Designing a minibinder for ribosomal protein uL22

The target is large ribosomal subunit protein uL22 from Planctomycetota.

Target sequence: MNGFEWCAKHRFARISPSKVRLVMDLVRGRPCDEALELLRFNRRRAAGMIGRVIKSAMASADEAEANMRNLYISEARVDSGPAYPRWRPKDRGRAHPILKRTSHIFIGVTDK

Starting binder sequence: SVREIKEKAERFVAGVLKKYADIYFSSSEEEKKKLEKLNQEVMDLIFEEFDKIRSLEDFRELVEGIAKIYEKYGQSSSFIYEIFEEVIQ

Predicted structure:
């Protein structure tokens, strides 16, 4: 167990990286409790996804008996995942012009 | 170029949202309720318009839209224009 930073990921999230990044900007570098409060009233799908990843990282920190009052988001990163076609075809399996992007969401928290 | 304008708009949005959070956590619980509605409208506008930005004019329209939302909720909008000016330097 790494005692300095606790991480959680959500890979292959079905939401575009640009949408995730915009919401991530709201919470990056904030205390975890503040971040969750900011996300609670945000109606975007990305807010829900990011919130769940933050809670997962916090659970790891809690298991390691970190100081939960001082826990803050030390790393918030979004990587592009694969794109996949949205199926509307009479051609089954043939890619449509509509591509849906995915994201890899990474959150690190620390109590320092 | 379109890429350069989008990069500046990303910096602008990040700056506005950081300032929003600072205002939110320095506000009373009653004011927080108004700020939550304000930010919902701001985020809706950003999500609707951000990917459509192709020019400085498009970017300026987003800036004005956000400023008007702040004014609607009785908040100072001056910092929004300050951040805009900073990123377009």
């Amino acid at each position: 167990m790494n005692g300095f930073e606790w991480c959680a990921k959500h890979r292959f999230a079905r939401i575009s990286p640009s949408k995730v990044r915009l919401v991530m900007d709201l919470v990056r570098g904030r205390p975890c409790d503040e971040a969750l409060e900011l996300l609670r009233f945000n109606r975007r799908r990305a807010a829900g996804m990011i919130g769940r990843v933050i809670k997962s990282a916090m659970a790891s920190a809690d298991e390691a008996e970190a100081n939960m009052r001082n826990l803050y988001i030390s790393e918030a990163r979004v990587d592009s995942g694969p794109a996949y076609p949205r199926w509307r075809p009479k051609d089954r399996g043939r890619a449509h012009p509509i591509l849906k992007r995915t994201s890899h969401i990474f959150i690190g928290v620390t109590d320092k | 170029s379109v890429r350069e304008i989008k990069e500046k708009a990303e910096r602008f949005v990040a700056g506005v949202l950081k300032k929003y959070a600072d205002i939110y956590f320095s506000s009373s619980e009653e004011e927080k309720k108004k700020l939550e509605k304000l930010n919902q409208e701001v985020m809706d506008l950003i999500f609707e318009e951000f990917d459509k930005i192709r020019s400085l004019e498009d970017f300026r329209e987003l800036v004005e839209g956000i400023a008007k939302i702040y004014e609607k909720y009785g908040q100072s909008s001056s910092f929004i224009y300050e951040i805009f000016e900073e990123v377009i330097q």

Every structure and effect on binding here is a prediction model's estimate, presumably a sensible one, and none has been measured.

Q: What does Y20R, in the binder's first helix, do to the starting design?

A: It is expected to reduce affinity greatly. The tyrosine lies against target L26, whereas arginine finds no lasting partner. Nearby, binder L17, A21 and Y24 lose their contacts with target L26, R30 and L38, respectively, although new contacts form elsewhere. A long, charged side chain may be unwelcome beside these target leucines. The starting design remains the incumbent, the best so far.

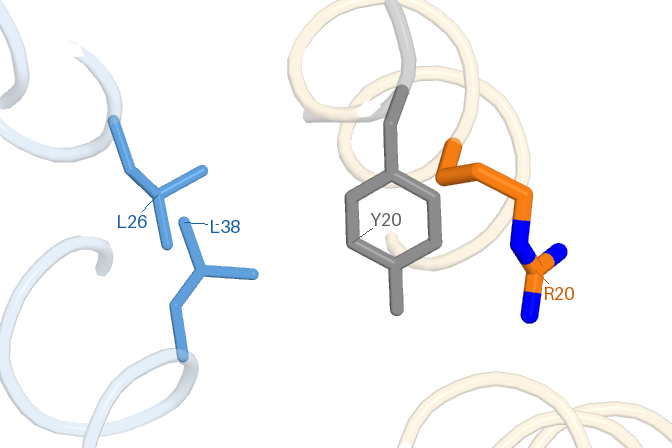
Y20R is shown near target L26 and L38, with the old side chain in gray, the new one in orange and target residues in blue. In every panel, a dashed line is a polar contact in that particular model; some don't hold up in repeat predictions, and the text doesn't count them.

Q: How does D51S, in the second helix, fare?

A: Predicted binding is essentially unchanged, and the substitution is not kept. The aspartate only grazes target S18, and serine makes no stable contact, so this position seems to contribute little.

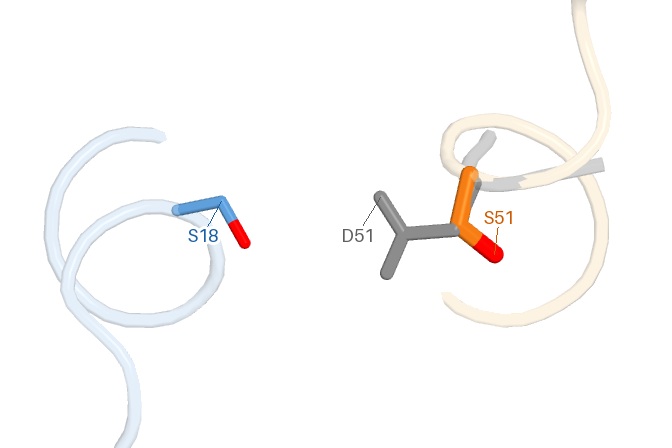
D51S is shown beside target S18.

Q: What happens with D22Q, in the first helix?

A: This variant ranks lower and is dropped. Binder D22 forms a salt bridge with target R30, and the neutral glutamine leaves it unreplaced. Binder M43 also loses contact with target V23. The missing negative charge is the likeliest cause.

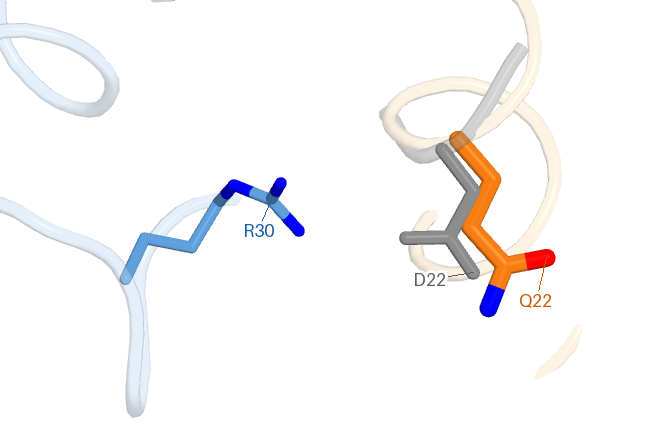
D22Q is shown beside target R30.

Q: Suppose F25H in the first helix comes together with N39I in the second. What then?

A: The result is a large predicted loss. Binder F25 rests against target E34, E37 and L38, while the smaller, more polar histidine keeps only the glutamates. Isoleucine gives up the faint contact that binder N39 makes with target L26. Binder Y24 also loses its hydrogen bond to target E37, and binder M43 its contact with target V23. Poorer cover for target L38 may matter, but the variant cannot divide the blame between its substitutions.

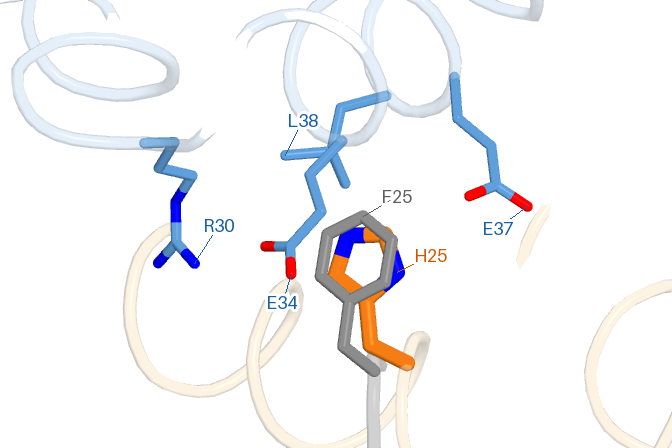
F25H is shown among target R30, E34, E37 and L38.

Q: And E36H, in the second helix?

A: Predicted binding is improved, and this variant becomes the incumbent. Both glutamate and histidine lie against target F41, and the only other change is that binder A21 loses contact with target L38. The contacts alone do not explain the gain. Perhaps histidine suits the aromatic ring better, or it helps to remove a negative charge near target E37.

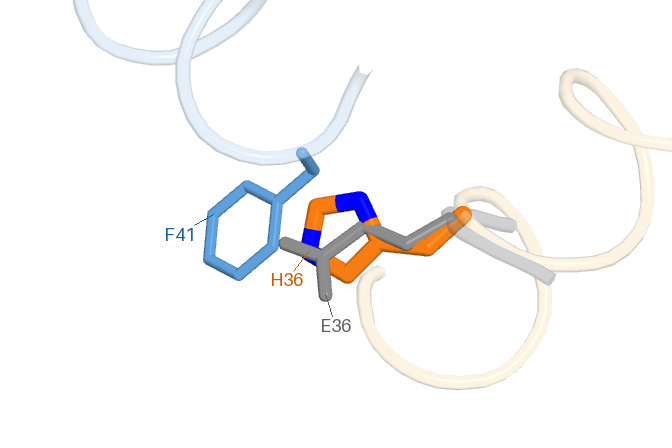
E36H is shown beside target F41.

Q: With H36 in place, what comes of E10F and A14V, both in the first helix?

A: By the model, the design is much less likely to bind. Binder E10 has no steady partner, whereas phenylalanine reaches target R21 and L22. Valine touches target D25, as alanine does. Farther along the helix, however, binder L17 comes away from target D25 and L26, and binder Y20 from target L26. The added bulk may keep the helix from settling, and the pair is discarded.

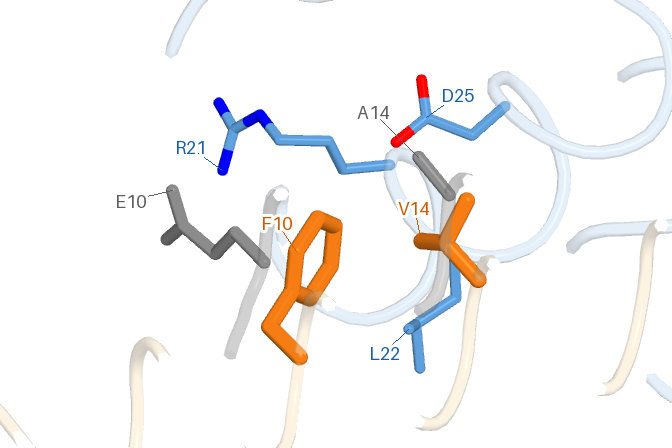
E10F and A14V are shown with target R21, L22 and D25.

Q: What about Y20V in the first helix, paired with F47M in the second?

A: The pair is expected to reduce affinity. Valine contacts target F41 in place of the tyrosine's partner, L26, and binder L17 and A21 lose some of their contacts. Binder F47 spreads across target K19, L22, V23 and R44, but methionine retains only K19. Losing a broad ring over that hydrophobic patch is a plausible cost, though this variant does not isolate it.

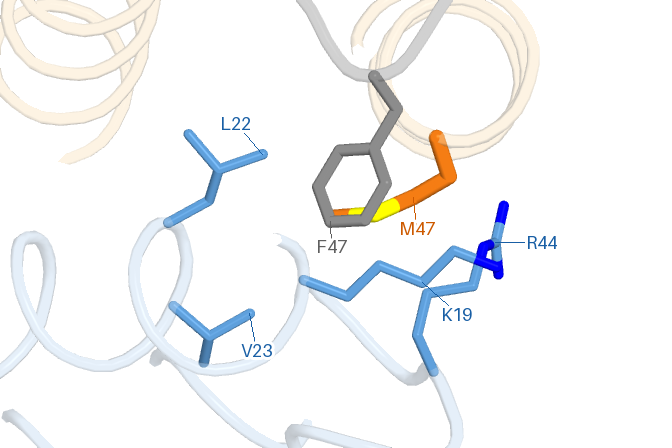
F47M is shown with target K19, L22, V23 and R44.

Q: What if Y20G removes that first-helix side chain altogether?

A: The variant ranks about level with the incumbent, which stays. Glycine gives up the contact with target L26. Binder L17 loses target D25 and L26, binder A21 trades target R30 for L38, and binder Y24 picks up target F41. The tyrosine therefore looks dispensable, perhaps because its neighbours repack. Y20R loses many of the same contacts, so its penalty probably has more to do with introducing arginine than with removing the ring.

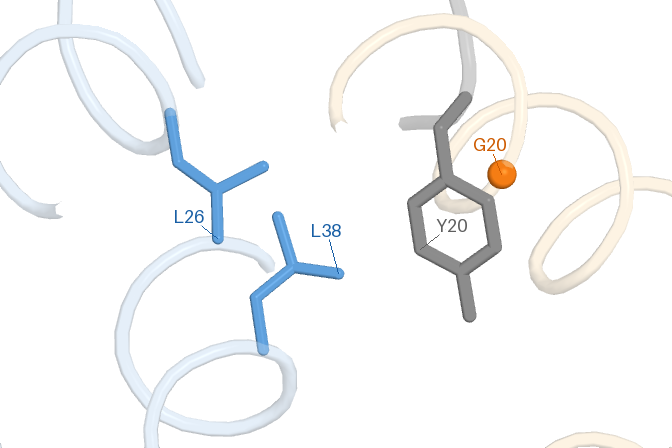
Y20G is shown near target L26 and L38.

Q: How does the model judge V87I, in the fourth helix?

A: It predicts no appreciable change in binding. Neither side chain makes a lasting contact with the target, so an extra methyl group presumably has little to offer here. Valine stays.

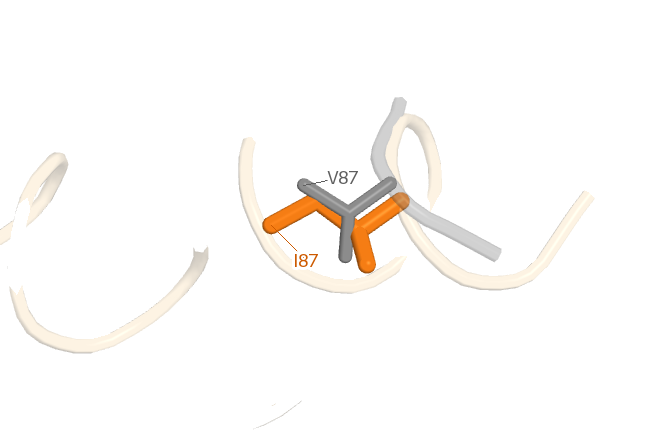
V87I is shown with no target residue near enough to draw.

Q: What does A14V do by itself, in the first helix?

A: It brings a large predicted loss. Position 14 still touches target D25, but binder Y20 loses target L26, binder F25 loses target E37, and binder E10 comes close to the like charge of target D25. A branched side chain seems too bulky where the helix approaches the target so closely. This substitution could also be enough to account for the earlier result with E10F.

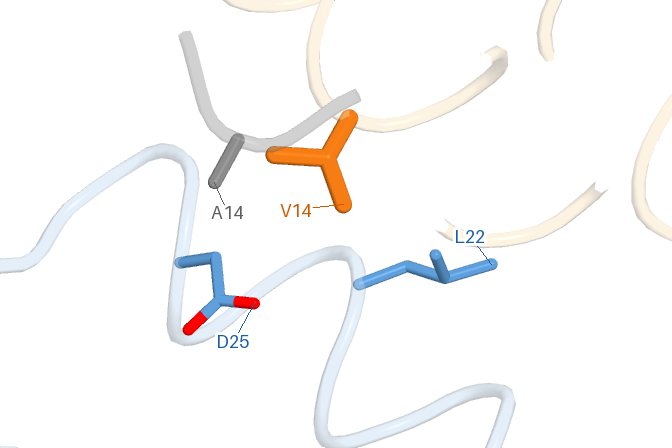
A14V is shown with target L22 and D25.

Q: Where does Y20R rank when its first-helix neighbour changes too, as A21T?

A: It ranks far lower. In the incumbent, Y20 lies against target L26 and A21 against target R30. The model cannot place the variant on the target with confidence, so there are no new contacts to interpret. The result agrees with Y20R alone and leaves the effect of threonine unknown.

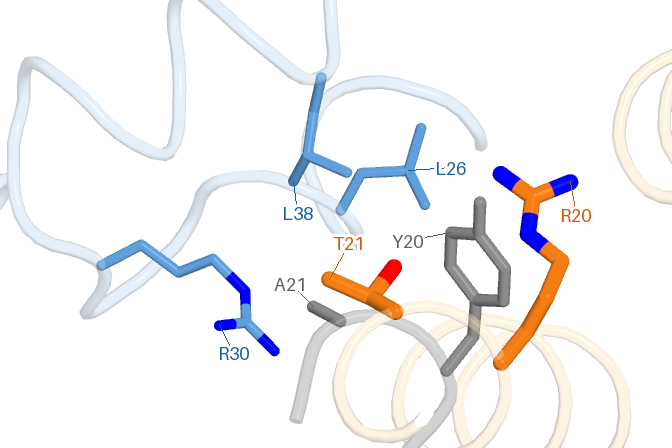
Y20R and A21T are shown with target L26, R30 and L38.

Q: What follows from F25L, an exchange of hydrophobic residues in the first helix?

A: Predicted binding is sharply reduced. Leucine keeps target E34 and L38 and adds R30, but it loses E37, and the hydrogen bond from binder Y24 to target E37 disappears. That bond also vanishes in the variant containing F25H. Hydrophobicity alone appears insufficient, and the size and shape of phenylalanine may help position the adjacent tyrosine.

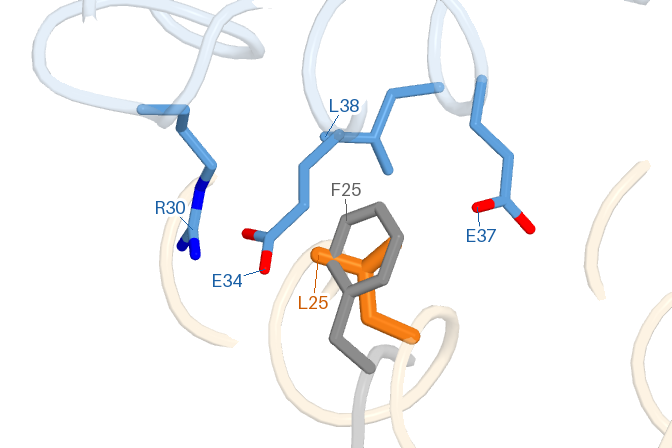
F25L is shown among target R30, E34, E37 and L38.

Q: Q40N shortens a second-helix side chain by one carbon. What is the effect?

A: It is expected to enhance affinity. Glutamine simply rests against target R43. Asparagine keeps that contact and adds hydrogen bonds to the backbone of target F41 and R43, probably because the shorter chain holds its amide at a suitable distance. N40 joins H36 in the new incumbent.

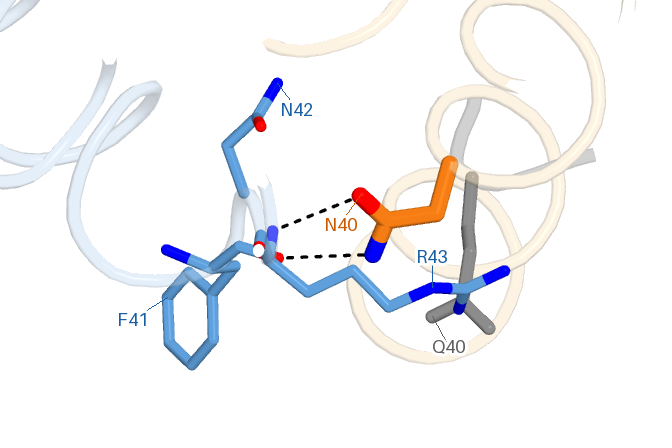
Q40N is shown with target F41, N42 and R43.

Q: What if both of those positions become glutamate, through H36E and N40E?

A: That is a predicted loss, so H36 and N40 stay. Binder E36 still touches target F41, and binder E40 forms a salt bridge with target R43, but the hydrogen bonds to the target backbone are gone. The salt bridge apparently cannot make up for what the pair gives away. Since H36E reverses an earlier gain, the cost cannot be assigned to N40E alone.

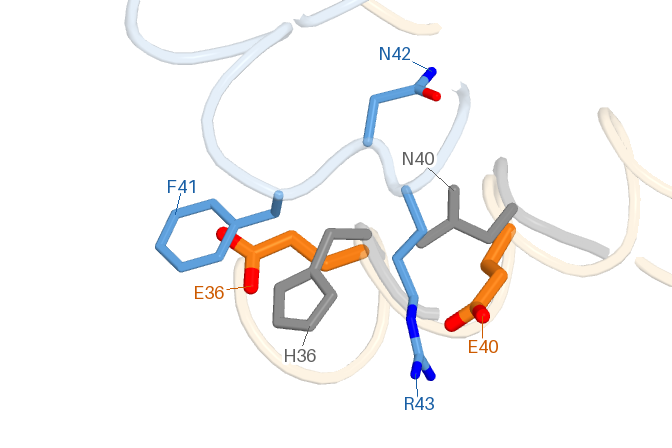
H36E and N40E are shown with target F41, N42 and R43.

Q: How do H36F and N39V, both in the second helix, compare with the incumbent?

A: Predicted binding is about the same, and neither is kept. Phenylalanine lies against target F41 as histidine does, while valine loses the slight contacts of binder N39 with target L26 and N42. Making these positions more hydrophobic recruits no new partner.

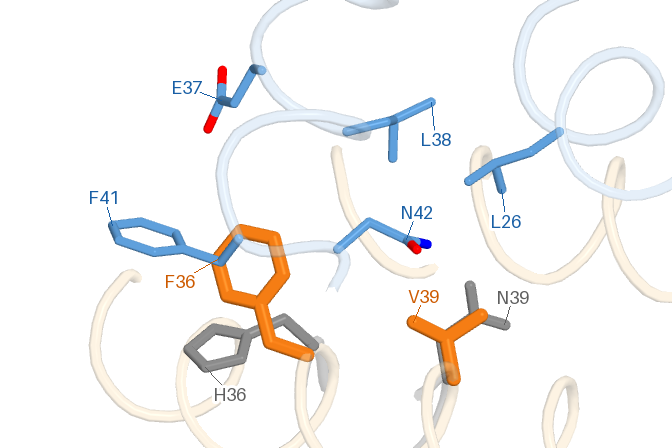
H36F and N39V are shown with target L26, E37, L38, F41 and N42.

Q: And H36R with N39H, at the same positions?

A: This variant ranks higher and becomes the incumbent. Arginine keeps the contact with target F41 and adds a salt bridge to target E37. Histidine at 39 settles against target L26 and hydrogen-bonds to target N42, both of which asparagine only brushes. Along the helix, binder F47 gains contact with target V23, and binder F50 meets target L22 as binder M43 leaves it. Each new side chain combines packing with a polar interaction, which may explain the gain, but the credit belongs to the pair.

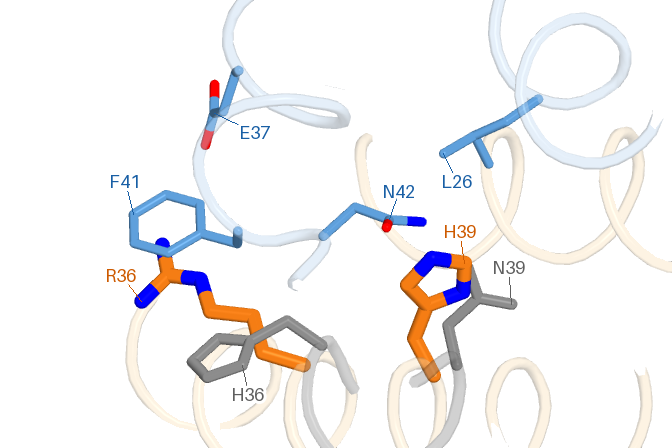
H36R and N39H are shown with target L26, E37, F41 and N42.

Q: On this background, what do A14V and D22E do in the first helix?

A: They make the design less likely to bind, by the model, and are not kept. Valine still touches target D25, but glutamate only skims target R30, where aspartate makes a salt bridge. Binder Y20 loses target L26, and binder A21 loses target R30 and L38. A14V is unfavorable alone, so the share of D22E is uncertain, although keeping the charge does not preserve the bridge here.

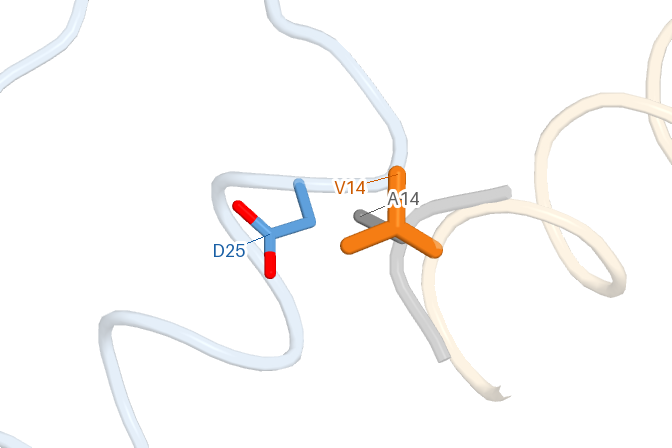
A14V is shown beside target D25.

The best design overall carries E36R, N39H and Q40N relative to the start. It ranks far higher than the starting design, and its interface is predicted with confidence.

Final binder sequence: SVREIKEKAERFVAGVLKKYADIYFSSSEEEKKKLRKLHNEVMDLIFEEFDKIRSLEDFRELVEGIAKIYEKYGQSSSFIYEIFEEVIQ

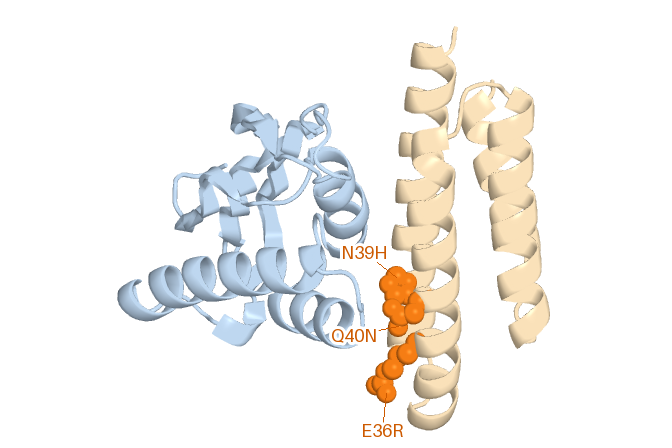
The whole final complex is shown with the target in pale blue, the binder in pale orange and the side chains that differ from the start as orange spheres.

What, then, does this target want from a binder? Along the binder's first helix, the predictions favor a small alanine at 14 against target D25, aspartate at 22 paired with target R30, and phenylalanine at 25 over target E34, E37 and L38. Beside it, binder Y24 hydrogen-bonds to target E37.

Along the second helix, they favor side chains that both pack and make polar bonds. Arginine at 36 meets target E37 and F41, together with histidine at 39 against target L26 and N42, and asparagine at 40 reaches the backbone of the target loop. Hydrophobic binder residues M43, I46, F47 and F50 cover the patch at target L22 and V23, and binder D44 pairs with target R44, though no variant isolates their contributions.

The predictions argue against valine at binder position 14, arginine at 20, glutamine at 22 and leucine at 25, and less directly against histidine at 25, methionine at 47 and glutamates at 36 and 40. They tolerate glycine at 20, serine at 51 and isoleucine at 87. Overall, they favor preserving the close fit of the first helix while matching the second to the polar groups around target F41.